# An antibody Fv against a self-protective colicin-like immunity protein

The binder covered a largely helical surface of a self-protective colicin-like immunity protein from Actinomycetes, where tyrosines lay among acidic side chains beside a proline-containing loop. Both the structures and the binding effects described here were computational predictions, not measurements.

Target sequence, possibly a single domain: MVKLEPFLVLASAVAEGRISAAEFSVVCLPLYKNYPGPFPSHEQYEVATELFYVANDHYAGASDAPAGTLSDEQVRAAAAEIAERMRSLLQ

Starting Fv: VH: EVQLVESGGGLVQPGGSLRLSCAASGFTYRTNYVHWVRQAPGKGLEWVASIDLIRGITYYADSVKGRFTISADTSKNTAYLQMNSLRAEDTAVYYCARDSGSFGNYFIMHYWGQGTLVTVSS VL: DIQMTQSPSSLSASVGDRVTITCRASQSIDDYLAWYQQKPGKAPKLLIYSATTLQSGVPSRFSGSRSGTDFTLTISSLQPEDFATYYCQQYFTYPYTFGEGTKVEIK

Here is the predicted structure of the unmutated complex.
């Protein structure tokens, strides 16, 4: 029973430009917050949690970004890196 | 400066209730968990309860299930431990602890408060 | 539940001595093991996490090691400020559990 795949799908989609960073955040935040029960491992919890923070830290504005927030391109780059980690864990 | 400050301890009769608070300040890092750990006089450390601050999922030691409730108010950066049906064996210093929010470290008790004493005695 | 068997319960040593403290987990916990130091009247302080990783700000005389389910905390050259009680703790699964503690006394 693998629980990480929905997050991998989202991470891949935003990284590859199939969805916007805003669309990614709108879906990822509630998916993570309402995820029932524990992840199968600490490692899977950690990578899913990192992806949640990428979604949570996204700032859509062109300027005046609060410290610690991520632009669209930073979201895409971070999601790509996290997707690679998720693929590694699922092998 | 990162600080955790527990409060709400005191003397209470068996069967009584207390609510402990754990107020956090100075954190520039996000935190995933708050933990309560207790230490009876002259004894070792005992984990009591944890809360996942993002998902709201709670975990309890068997010795406190059904009597204690952990909760958090993230807008106040404060966690709580509601203790009901207190027993003499619940007498301890109660510490709260939090993780640093770093990858690979979400379950580790990095930061600890100074503790608050709960005494359950007739 | 995972039991953490810590030994010795106490020890006395001189400044400069090499001190070892052990914990055995009742089942595999991978590297999800932390070590804490607690001085009288104070909160515990994290020393080591992930079995071997030294927490920032902790002196390099402290180290951790793992062999299977056996974990060791080592103080390579005991200092007067190392008088304390030391606890291991598994965070592999709930309920999280601590060892019973090792009180280190300076002769």
């Amino acid at each position: 029973m693998v629980k990480l795949e929905p997050f991998l799908v989202l991470a891949s989609a935003v990284a590859e430009g199939r969805i916007s960073a805003a669309e990614f955040s709108v879906v990822c935040l509630p998916l993570y917050k309402n995820y029932p029960g524990p992840f199968p491992s600490h490692e899977q919890y950690e990578v899913a949690t990192e992806l949640f923070y990428v979604a949570n830290d996204h700032y859509a504005g062109a300027s005046d970004a609060p410290a610690g927030t991520l632009s669209d391109e930073q979201v895409r780059a971070a999601a790509a890196e996290i997707a690679e980690r998720m693929r590694s864990l699922l092998q | 400066e990162v600080q955790l400050v527990e409060s709400g301890g005191g003397l209470v009769q068996p069967g009584g209730s207390l609510r402990l608070s754990c107020a956090a300040s100075g954190f520039t890092y996000r935190t995933n968990y708050v933990h309560w750990v207790r230490q009876a006089p002259g004894k070792g450390l005992e984990w009591v309860a944890s809360i996942d601050l993002i998902r709201g999922i709670t975990y309890y030691a068997d010795s406190v299930k059904g009597r204690f409730t952990i909760s958090a108010d993230t807008s106040k950066n404060t966690a709580y431990l509601q203790m009901n049906s207190l027993r003499a064996e619940d007498t301890a210093v109660y510490y709260c602890a939090r993780d640093s929010g770093s990858f690979g470290n979400y379950f580790i008790m990095h930061y600890w408060g100074q503790g608050t004493l709960v005494t359950v005695s007739s | 539940d995972i039991q953490m068997t810590q030994s010795p319960s106490s020890l006395s040593a001189s400044v400069g001595d090499r001190v070892t403290i052990t914990c055995r987990a009742s089942q595999s916990i991978d590297d999800y093991l932390a070590w804490y130091q607690q001085k009288p009247g104070k909160a515990p302080k994290l020393l080591i996490y992930s079995a071997t990783t030294l927490q920032s700000g902790v002196p390099s005389r402290f180290s951790g090691s793992r062999s299977g389910t056996d974990f060791t905390l080592t103080i390579s050259s005991l200092q007067p400020e190392d008088f304390a009680t030391y606890y291991c703790q598994q965070y592999f699964t709930y309920p999280y559990t601590f060892g019973e503690g090792t009180k280190v006394e300076i002769k």

Numbering is sequential along each chain. Binder residues carry VH or VL, and all others belong to the target. Each step was built on the best design so far, the incumbent, and compared with it.

## The CDR-L3 edge and the Tyr45–Tyr53 face

Step 1 changed VL Tyr94, which had no steady target contact, to Phe. The modelled interaction got stronger, and this variant became the incumbent. Phe made no steady contact either, although VH Ile54 gained Lys33 and VH Arg55 traded that residue for a hydrogen bond to the Tyr32 backbone. These indirect shifts did not clearly explain the gain.

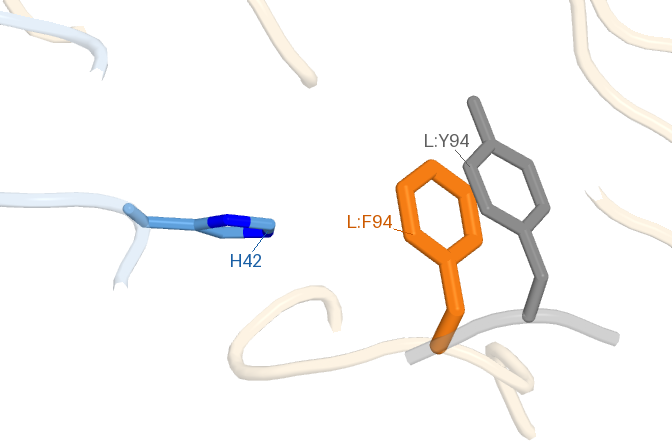
VL Tyr94 to Phe near His42, with the old side chain gray, the new one orange and target residues blue. Here and below, any dashes link polar atoms that lie close in one sampled model; the text goes by what most predictions agree on, which may be fewer bonds.

Step 2 combined VH Asn32 to Pro with VL Phe92 to Tyr. The asparagine had hydrogen-bonded to Tyr45 and Tyr53, and the phenylalanine's backbone to His42. The variant was expected to be a weaker binder. The His42 bond survived, but proline, lacking a polar side chain, only grazed the two tyrosines, a plausible source of the loss.

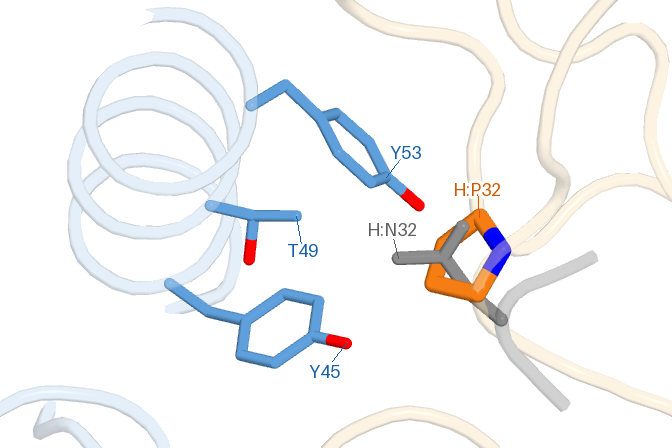
VH Asn32 to Pro beside Tyr45, Thr49 and Tyr53.

In step 3, VH Asn32 to His altered the same tyrosine ligand, while VH Gly104 to Pro replaced a residue that brushed Glu46. The modelled interaction became much weaker. Histidine bonded only to Tyr53, which VH Tyr106 stopped touching, and proline still brushed Glu46. Either the bulkier ring or a stiffened CDR-H3 could have been responsible.

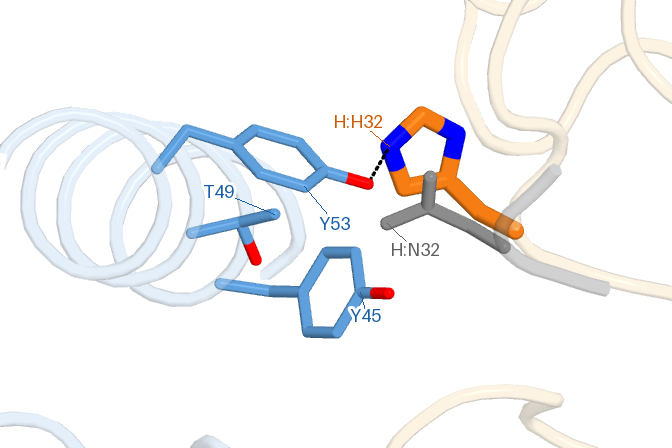
VH Asn32 to His with Tyr45, Thr49 and Tyr53.

## The target loop and the CDR-H3 contacts

Step 4 paired VH Arg55 to Gln with VL Tyr91 to Thr. Arginine had bonded to the backbone of Tyr32, Tyr35 and Gly37 and rested against Tyr32 and Phe39; the VL residue's backbone had bonded to His42. Weaker binding was predicted. Threonine kept its bond, whereas glutamine reached only Tyr32. Arginine's length and multiple donors probably suited the loop's carbonyls better.

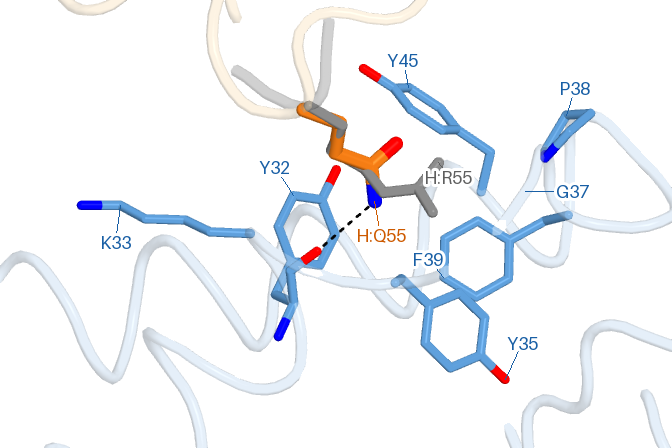
VH Arg55 to Gln beside Tyr32, Tyr35, Gly37 and Phe39.

Step 5 tested VH Phe107 to Tyr alone, at a ring lying against His42 and Tyr45. The modelled interaction weakened sharply. Tyrosine touched the same partners, so the contacts offered no explanation. The site may have lacked room, or a bonding partner, for the added hydroxyl.

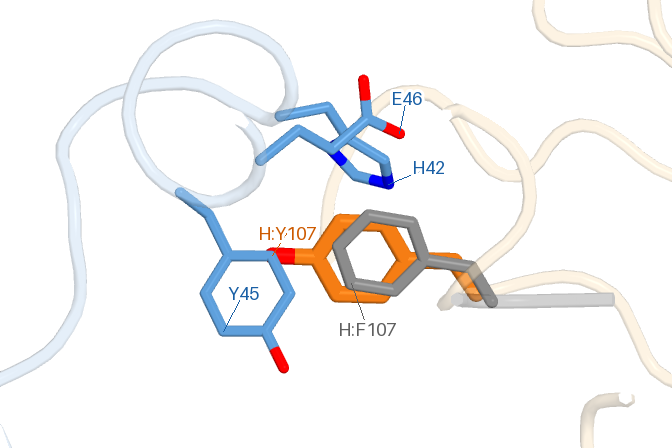
VH Phe107 to Tyr among His42, Tyr45 and Glu46.

Step 6 introduced VH Asp52 to Tyr and VH Phe103 to Trp, where the old residues had grazed Tyr45 and leaned on Glu50, respectively. The design was expected to be a far weaker binder. It could not be placed reliably on the target, so crowding by the larger side chains remained a conjecture.

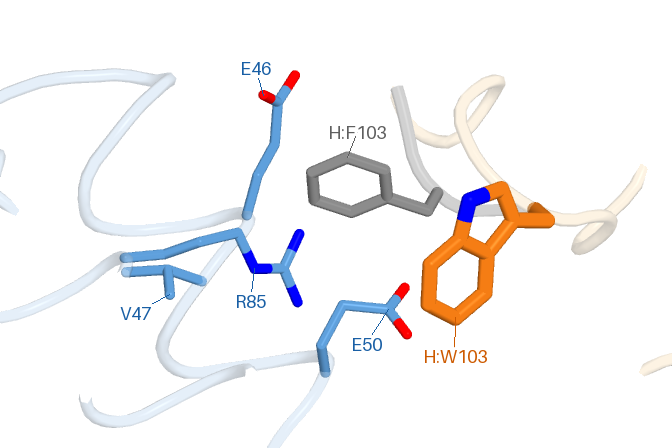
VH Phe103 to Trp near Glu46, Val47, Glu50 and Arg85, with the variant laid onto the earlier design's pose.

VH Tyr59 to Ile and VH Tyr106 to Phe made up step 7. The former tyrosine had rested on Pro38; the latter had spanned Tyr45, Glu46, Thr49 and Tyr53 and hydrogen-bonded to Glu50. The modelled interaction was much weaker. Isoleucine lost Pro38, and phenylalanine kept the packing without the bond. Both losses may have counted, since aromatic rings stack well on proline and hydroxyls pair well with carboxylates.

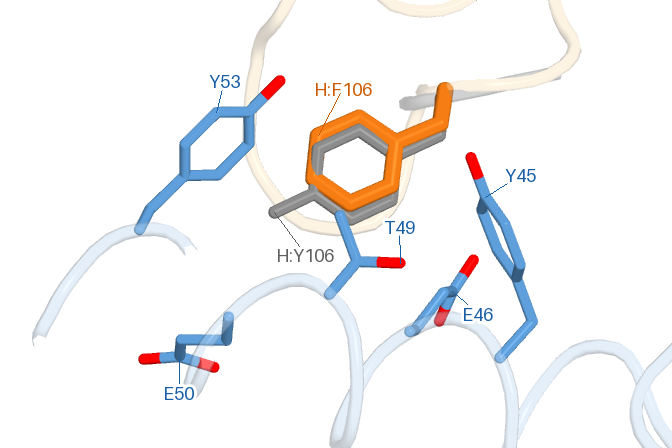
VH Tyr106 to Phe against Tyr45, Glu46, Thr49, Glu50 and Tyr53.

Step 8 changed VH Phe103 to Leu and VH Tyr106 to Thr, both previously in contact with Glu50. A weaker binder was predicted. Leucine retained Glu50, and threonine packed against Tyr45 and Glu46 and bonded to the latter. However, it missed Thr49, Glu50 and Tyr53, and VH Asn32 lost its Tyr45 bond. The new bonds apparently could not replace a large ring's coverage.

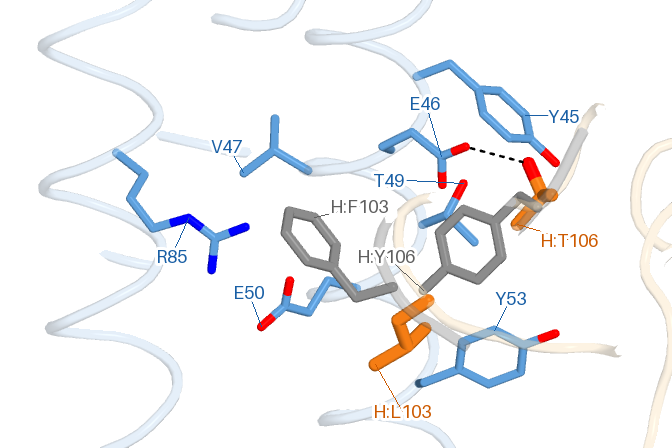
VH Tyr106 to Thr and VH Phe103 to Leu along the Tyr45–Tyr53 stretch.

## Around His42

Step 9 joined VH Tyr106 to Pro, at that broad helix contact, with VL Tyr32 to Glu, at a ring resting on His42. The variant was expected to bind far more weakly. No dependable pose emerged. Proline may have distorted CDR-H3, and glutamate may have been repelled by Glu43 and Glu46.

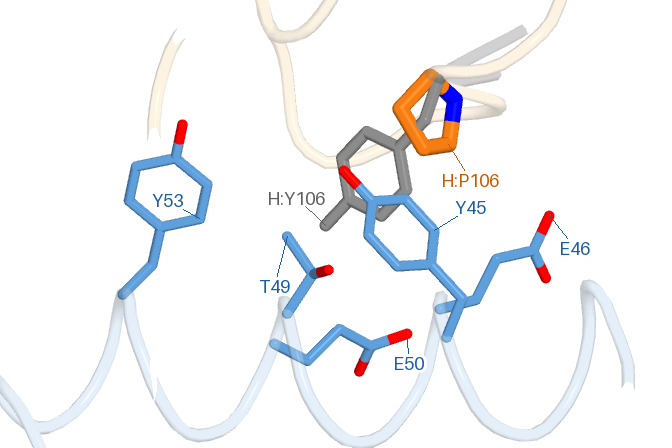
VH Tyr106 to Pro with Tyr45, Glu46, Thr49, Glu50 and Tyr53.

Step 10 made VH Phe107 to Ile and VL Tyr96 to Phe. The VH ring had touched His42 and Tyr45, while the VL ring had only skimmed His42. The modelled interaction got weaker. Isoleucine retained just His42, and VL Phe96 had no steady contact. Neighbouring contacts rearranged, costing VH Asn32 its Tyr45 bond and VL Phe92 its His42 bond. A branched side chain perhaps fitted this site less well than a flat ring.

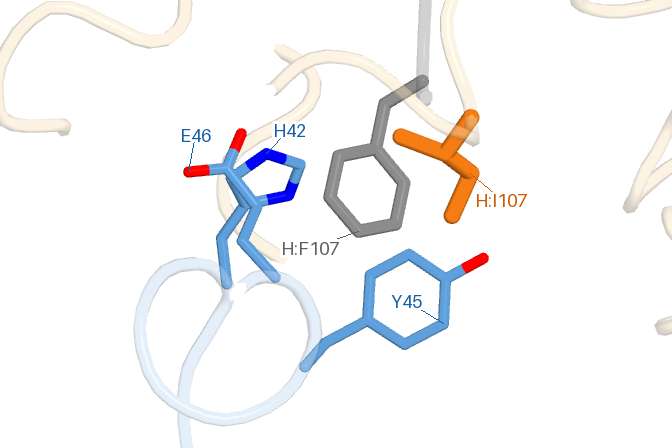
VH Phe107 to Ile near His42, Tyr45 and Glu46.

The sole mutation in step 11 was VL Tyr32 to Asn, at the ring against His42. This was expected to be a weaker binder. Asparagine scarcely reached the histidine, suggesting that a small side chain covered too little of it.

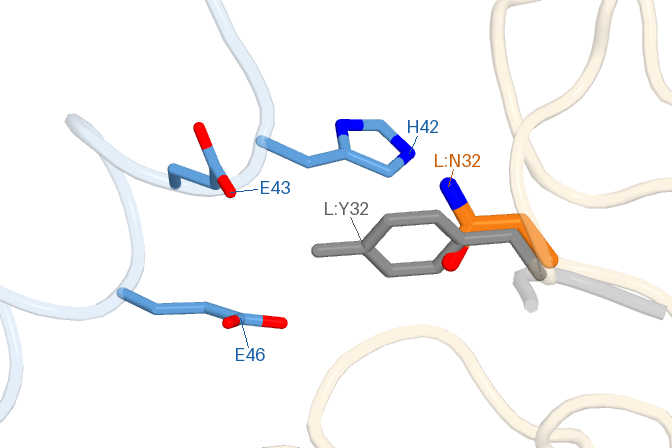
VL Tyr32 to Asn facing His42, Glu43 and Glu46.

## From the target loop across to Glu43

Step 12 combined VH Arg55 to Ile, at the residue bonded to the loop backbone, with VH Phe103 to Leu, at the Glu50 contact. The modelled interaction weakened greatly. The pose shifted, isoleucine touched only Tyr32, and leucine had no steady partner. As with glutamine, losing the backbone bonds was a likely contributor.

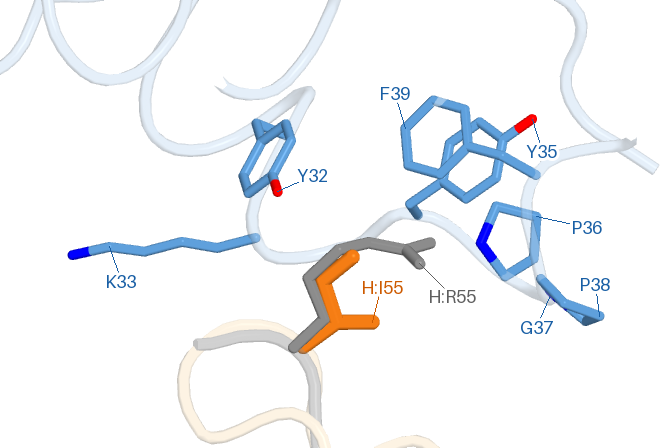
VH Arg55 to Ile beside Tyr32, Lys33 and the Tyr35–Phe39 loop.

Step 13 brought VH Asn32 to Asp, at the link between Tyr45 and Tyr53, and VH Tyr33 to Leu, at a ring packed against Tyr45. The pair was expected to make a much weaker binder. Aspartate bonded only to Tyr53, and leucine hardly touched Tyr45. Although VH Asp52 gained a bond to Tyr45, that apparently did not offset the lost contacts or the extra charge near an acidic surface.

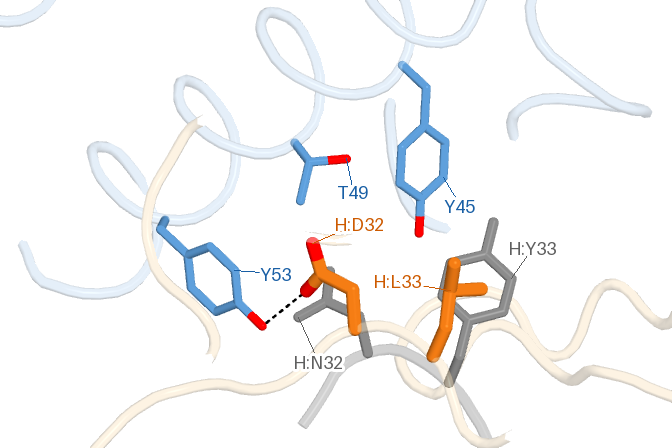
VH Asn32 to Asp and VH Tyr33 to Leu near Tyr45, Thr49 and Tyr53.

In step 14, VL Tyr32 to Phe removed only the hydroxyl from the ring on His42. The modelled interaction got weaker. Phenylalanine touched both His42 and Glu43, while the distant VH Arg55 lost two backbone bonds. Local contacts did not explain the decline, but aromaticity alone seemed insufficient; a polar group might have helped beside the glutamates.

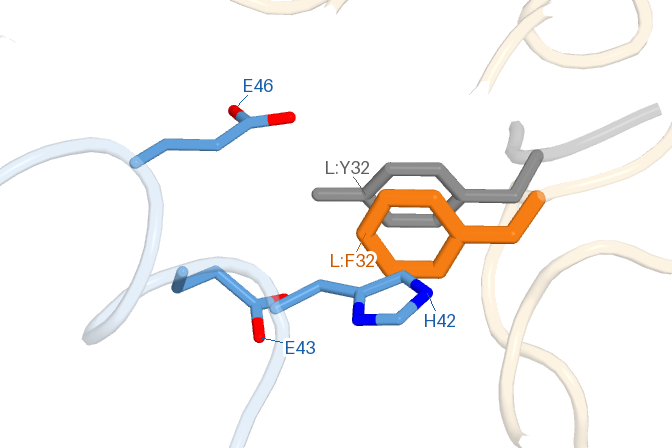
VL Tyr32 to Phe with His42, Glu43 and Glu46.

## The residues flanking Tyr45

Step 15 comprised VH Asp52 to Ser, at the glancing Tyr45 contact, and VH Phe107 to Trp, against His42 and Tyr45. Far weaker binding was predicted, and the pose was too uncertain to assign contacts. Together with the tyrosine and isoleucine variants, this suggested a close fit for VH Phe107, though the serine may also have contributed.

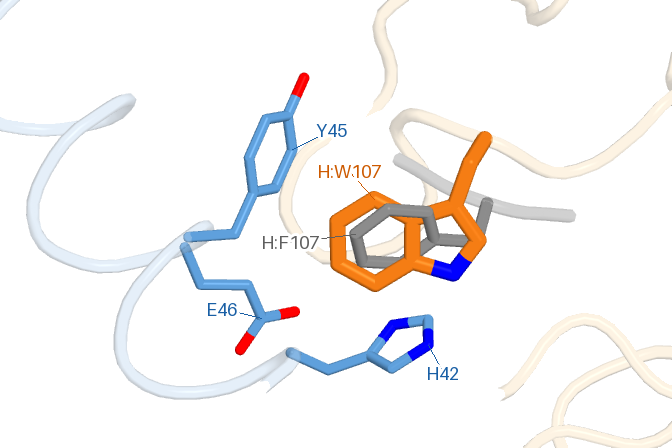
VH Phe107 to Trp beside His42, Tyr45 and Glu46.

Step 16 made VH Asn32 to Gln, between Tyr45 and Tyr53, and VH Tyr59 to Gln, over Pro38. The modelled interaction became much weaker. VH Gln32 kept both hydrogen bonds and added one to Tyr32, yet VH Ile54 and VH Tyr106 lost Tyr53, and VH Gln59 lost Pro38. Extra hydrogen bonds thus seemed a poor exchange for packing.

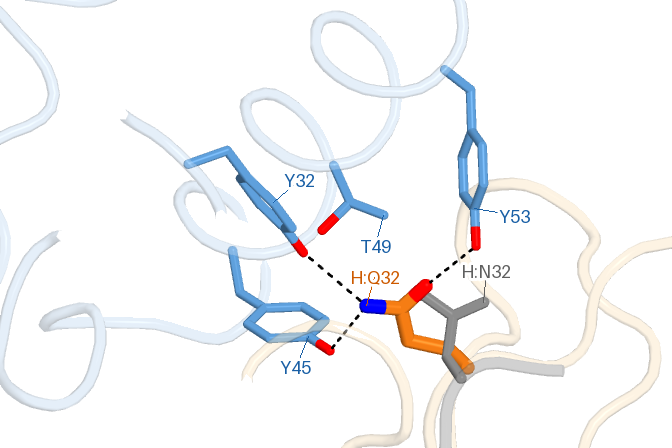
VH Asn32 to Gln among Tyr32, Tyr45, Thr49 and Tyr53.

## Tyr45 and the surrounding glutamates

Step 17 changed VH Tyr33 to Phe and VH Phe103 to Asp, residues that had rested on Tyr45 and Glu50, respectively. The variant was expected to be a stronger binder and replaced the incumbent. VH Phe33 preserved the Tyr45 packing, while aspartate made no steady contact. Nothing new at the interface accounted for the gain, but the ring on Glu50 appeared dispensable.

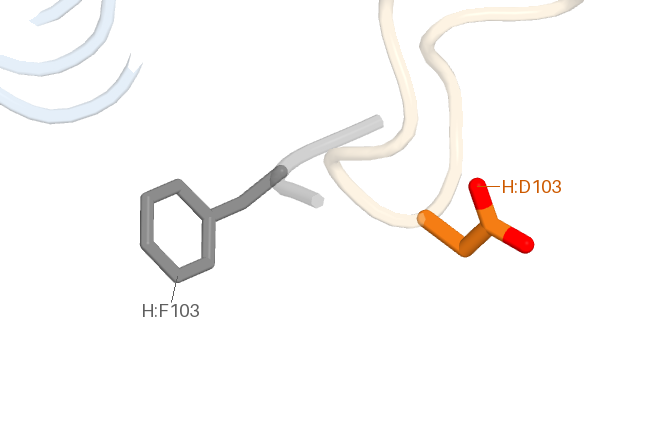
VH Phe103 to Asp, with the old binder laid onto the new pose and no target residue close enough to be drawn.

Step 18 paired VL Asp30 to Arg with VL Tyr32 to Trp. Aspartate had sat close to the like-charged Glu43, and tyrosine against His42. The modelled interaction got stronger, and both mutations were kept. Arginine packed and formed a salt bridge with Glu43, tryptophan covered His42, Glu43 and Glu46, and VL Phe94 now reached His42. Turning repulsion into attraction and supplying a broader ring with a polar NH were both plausible causes, though neither was tested alone.

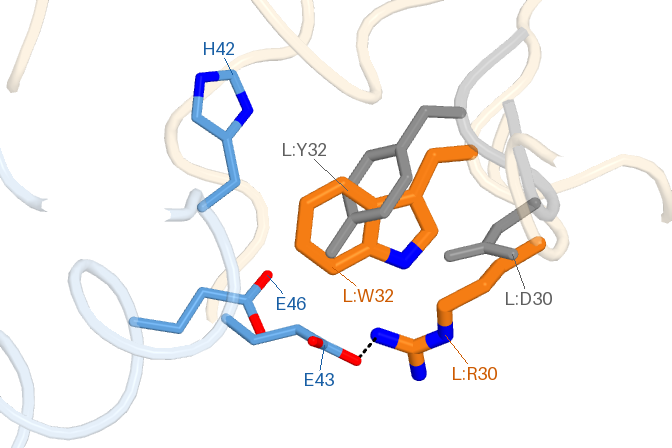
VL Asp30 to Arg and VL Tyr32 to Trp against His42, Glu43 and Glu46.

## The resulting interface

The best design came from step 18 and carried VH Tyr33 to Phe, VH Phe103 to Asp, VL Asp30 to Arg, VL Tyr32 to Trp and VL Tyr94 to Phe. It was expected to be a far stronger binder than the starting Fv, and its interface was predicted with confidence.

Final Fv: VH: EVQLVESGGGLVQPGGSLRLSCAASGFTYRTNFVHWVRQAPGKGLEWVASIDLIRGITYYADSVKGRFTISADTSKNTAYLQMNSLRAEDTAVYYCARDSGSDGNYFIMHYWGQGTLVTVSS VL: DIQMTQSPSSLSASVGDRVTITCRASQSIRDWLAWYQQKPGKAPKLLIYSATTLQSGVPSRFSGSRSGTDFTLTISSLQPEDFATYYCQQYFTFPYTFGEGTKVEIK

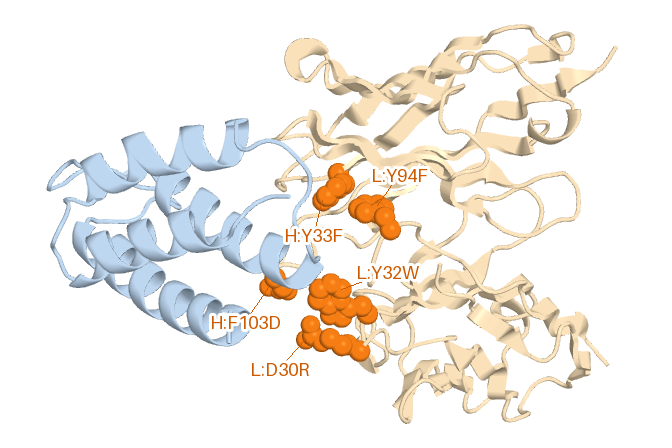
The final complex, with the target pale blue, the binder pale orange and side chains that differ from the start as orange spheres.

The predictions favored aromatic cover for His42 and the Tyr45–Tyr53 face: Phe at VH 107, Tyr at VH 106, a ring at VH 33 and Trp at VL 32. Around these, the compact VH Asn32 linked two tyrosines, and the backbones of VL Tyr91 and VL Phe92 bonded to His42. Along the target loop, the preferred design kept the long donor VH Arg55 for the backbone and VH Tyr59 for Pro38, with VH Ile54 packed nearby. Positive charge complemented the acidic edges, with VL Arg30 at Glu43 and the untested VH Arg30 at Asp57.

The predictions disfavored replacing VH Phe107, even with Tyr, and putting Asn or Phe at VL 32. Less certainly, because the mutations came in pairs, they argued against altering VH Asn32 or VH Asp52, shortening VH Arg55, removing the rings at VH 33, 59 or 106, placing proline in CDR-H3, and facing Glu43 with an acidic side chain.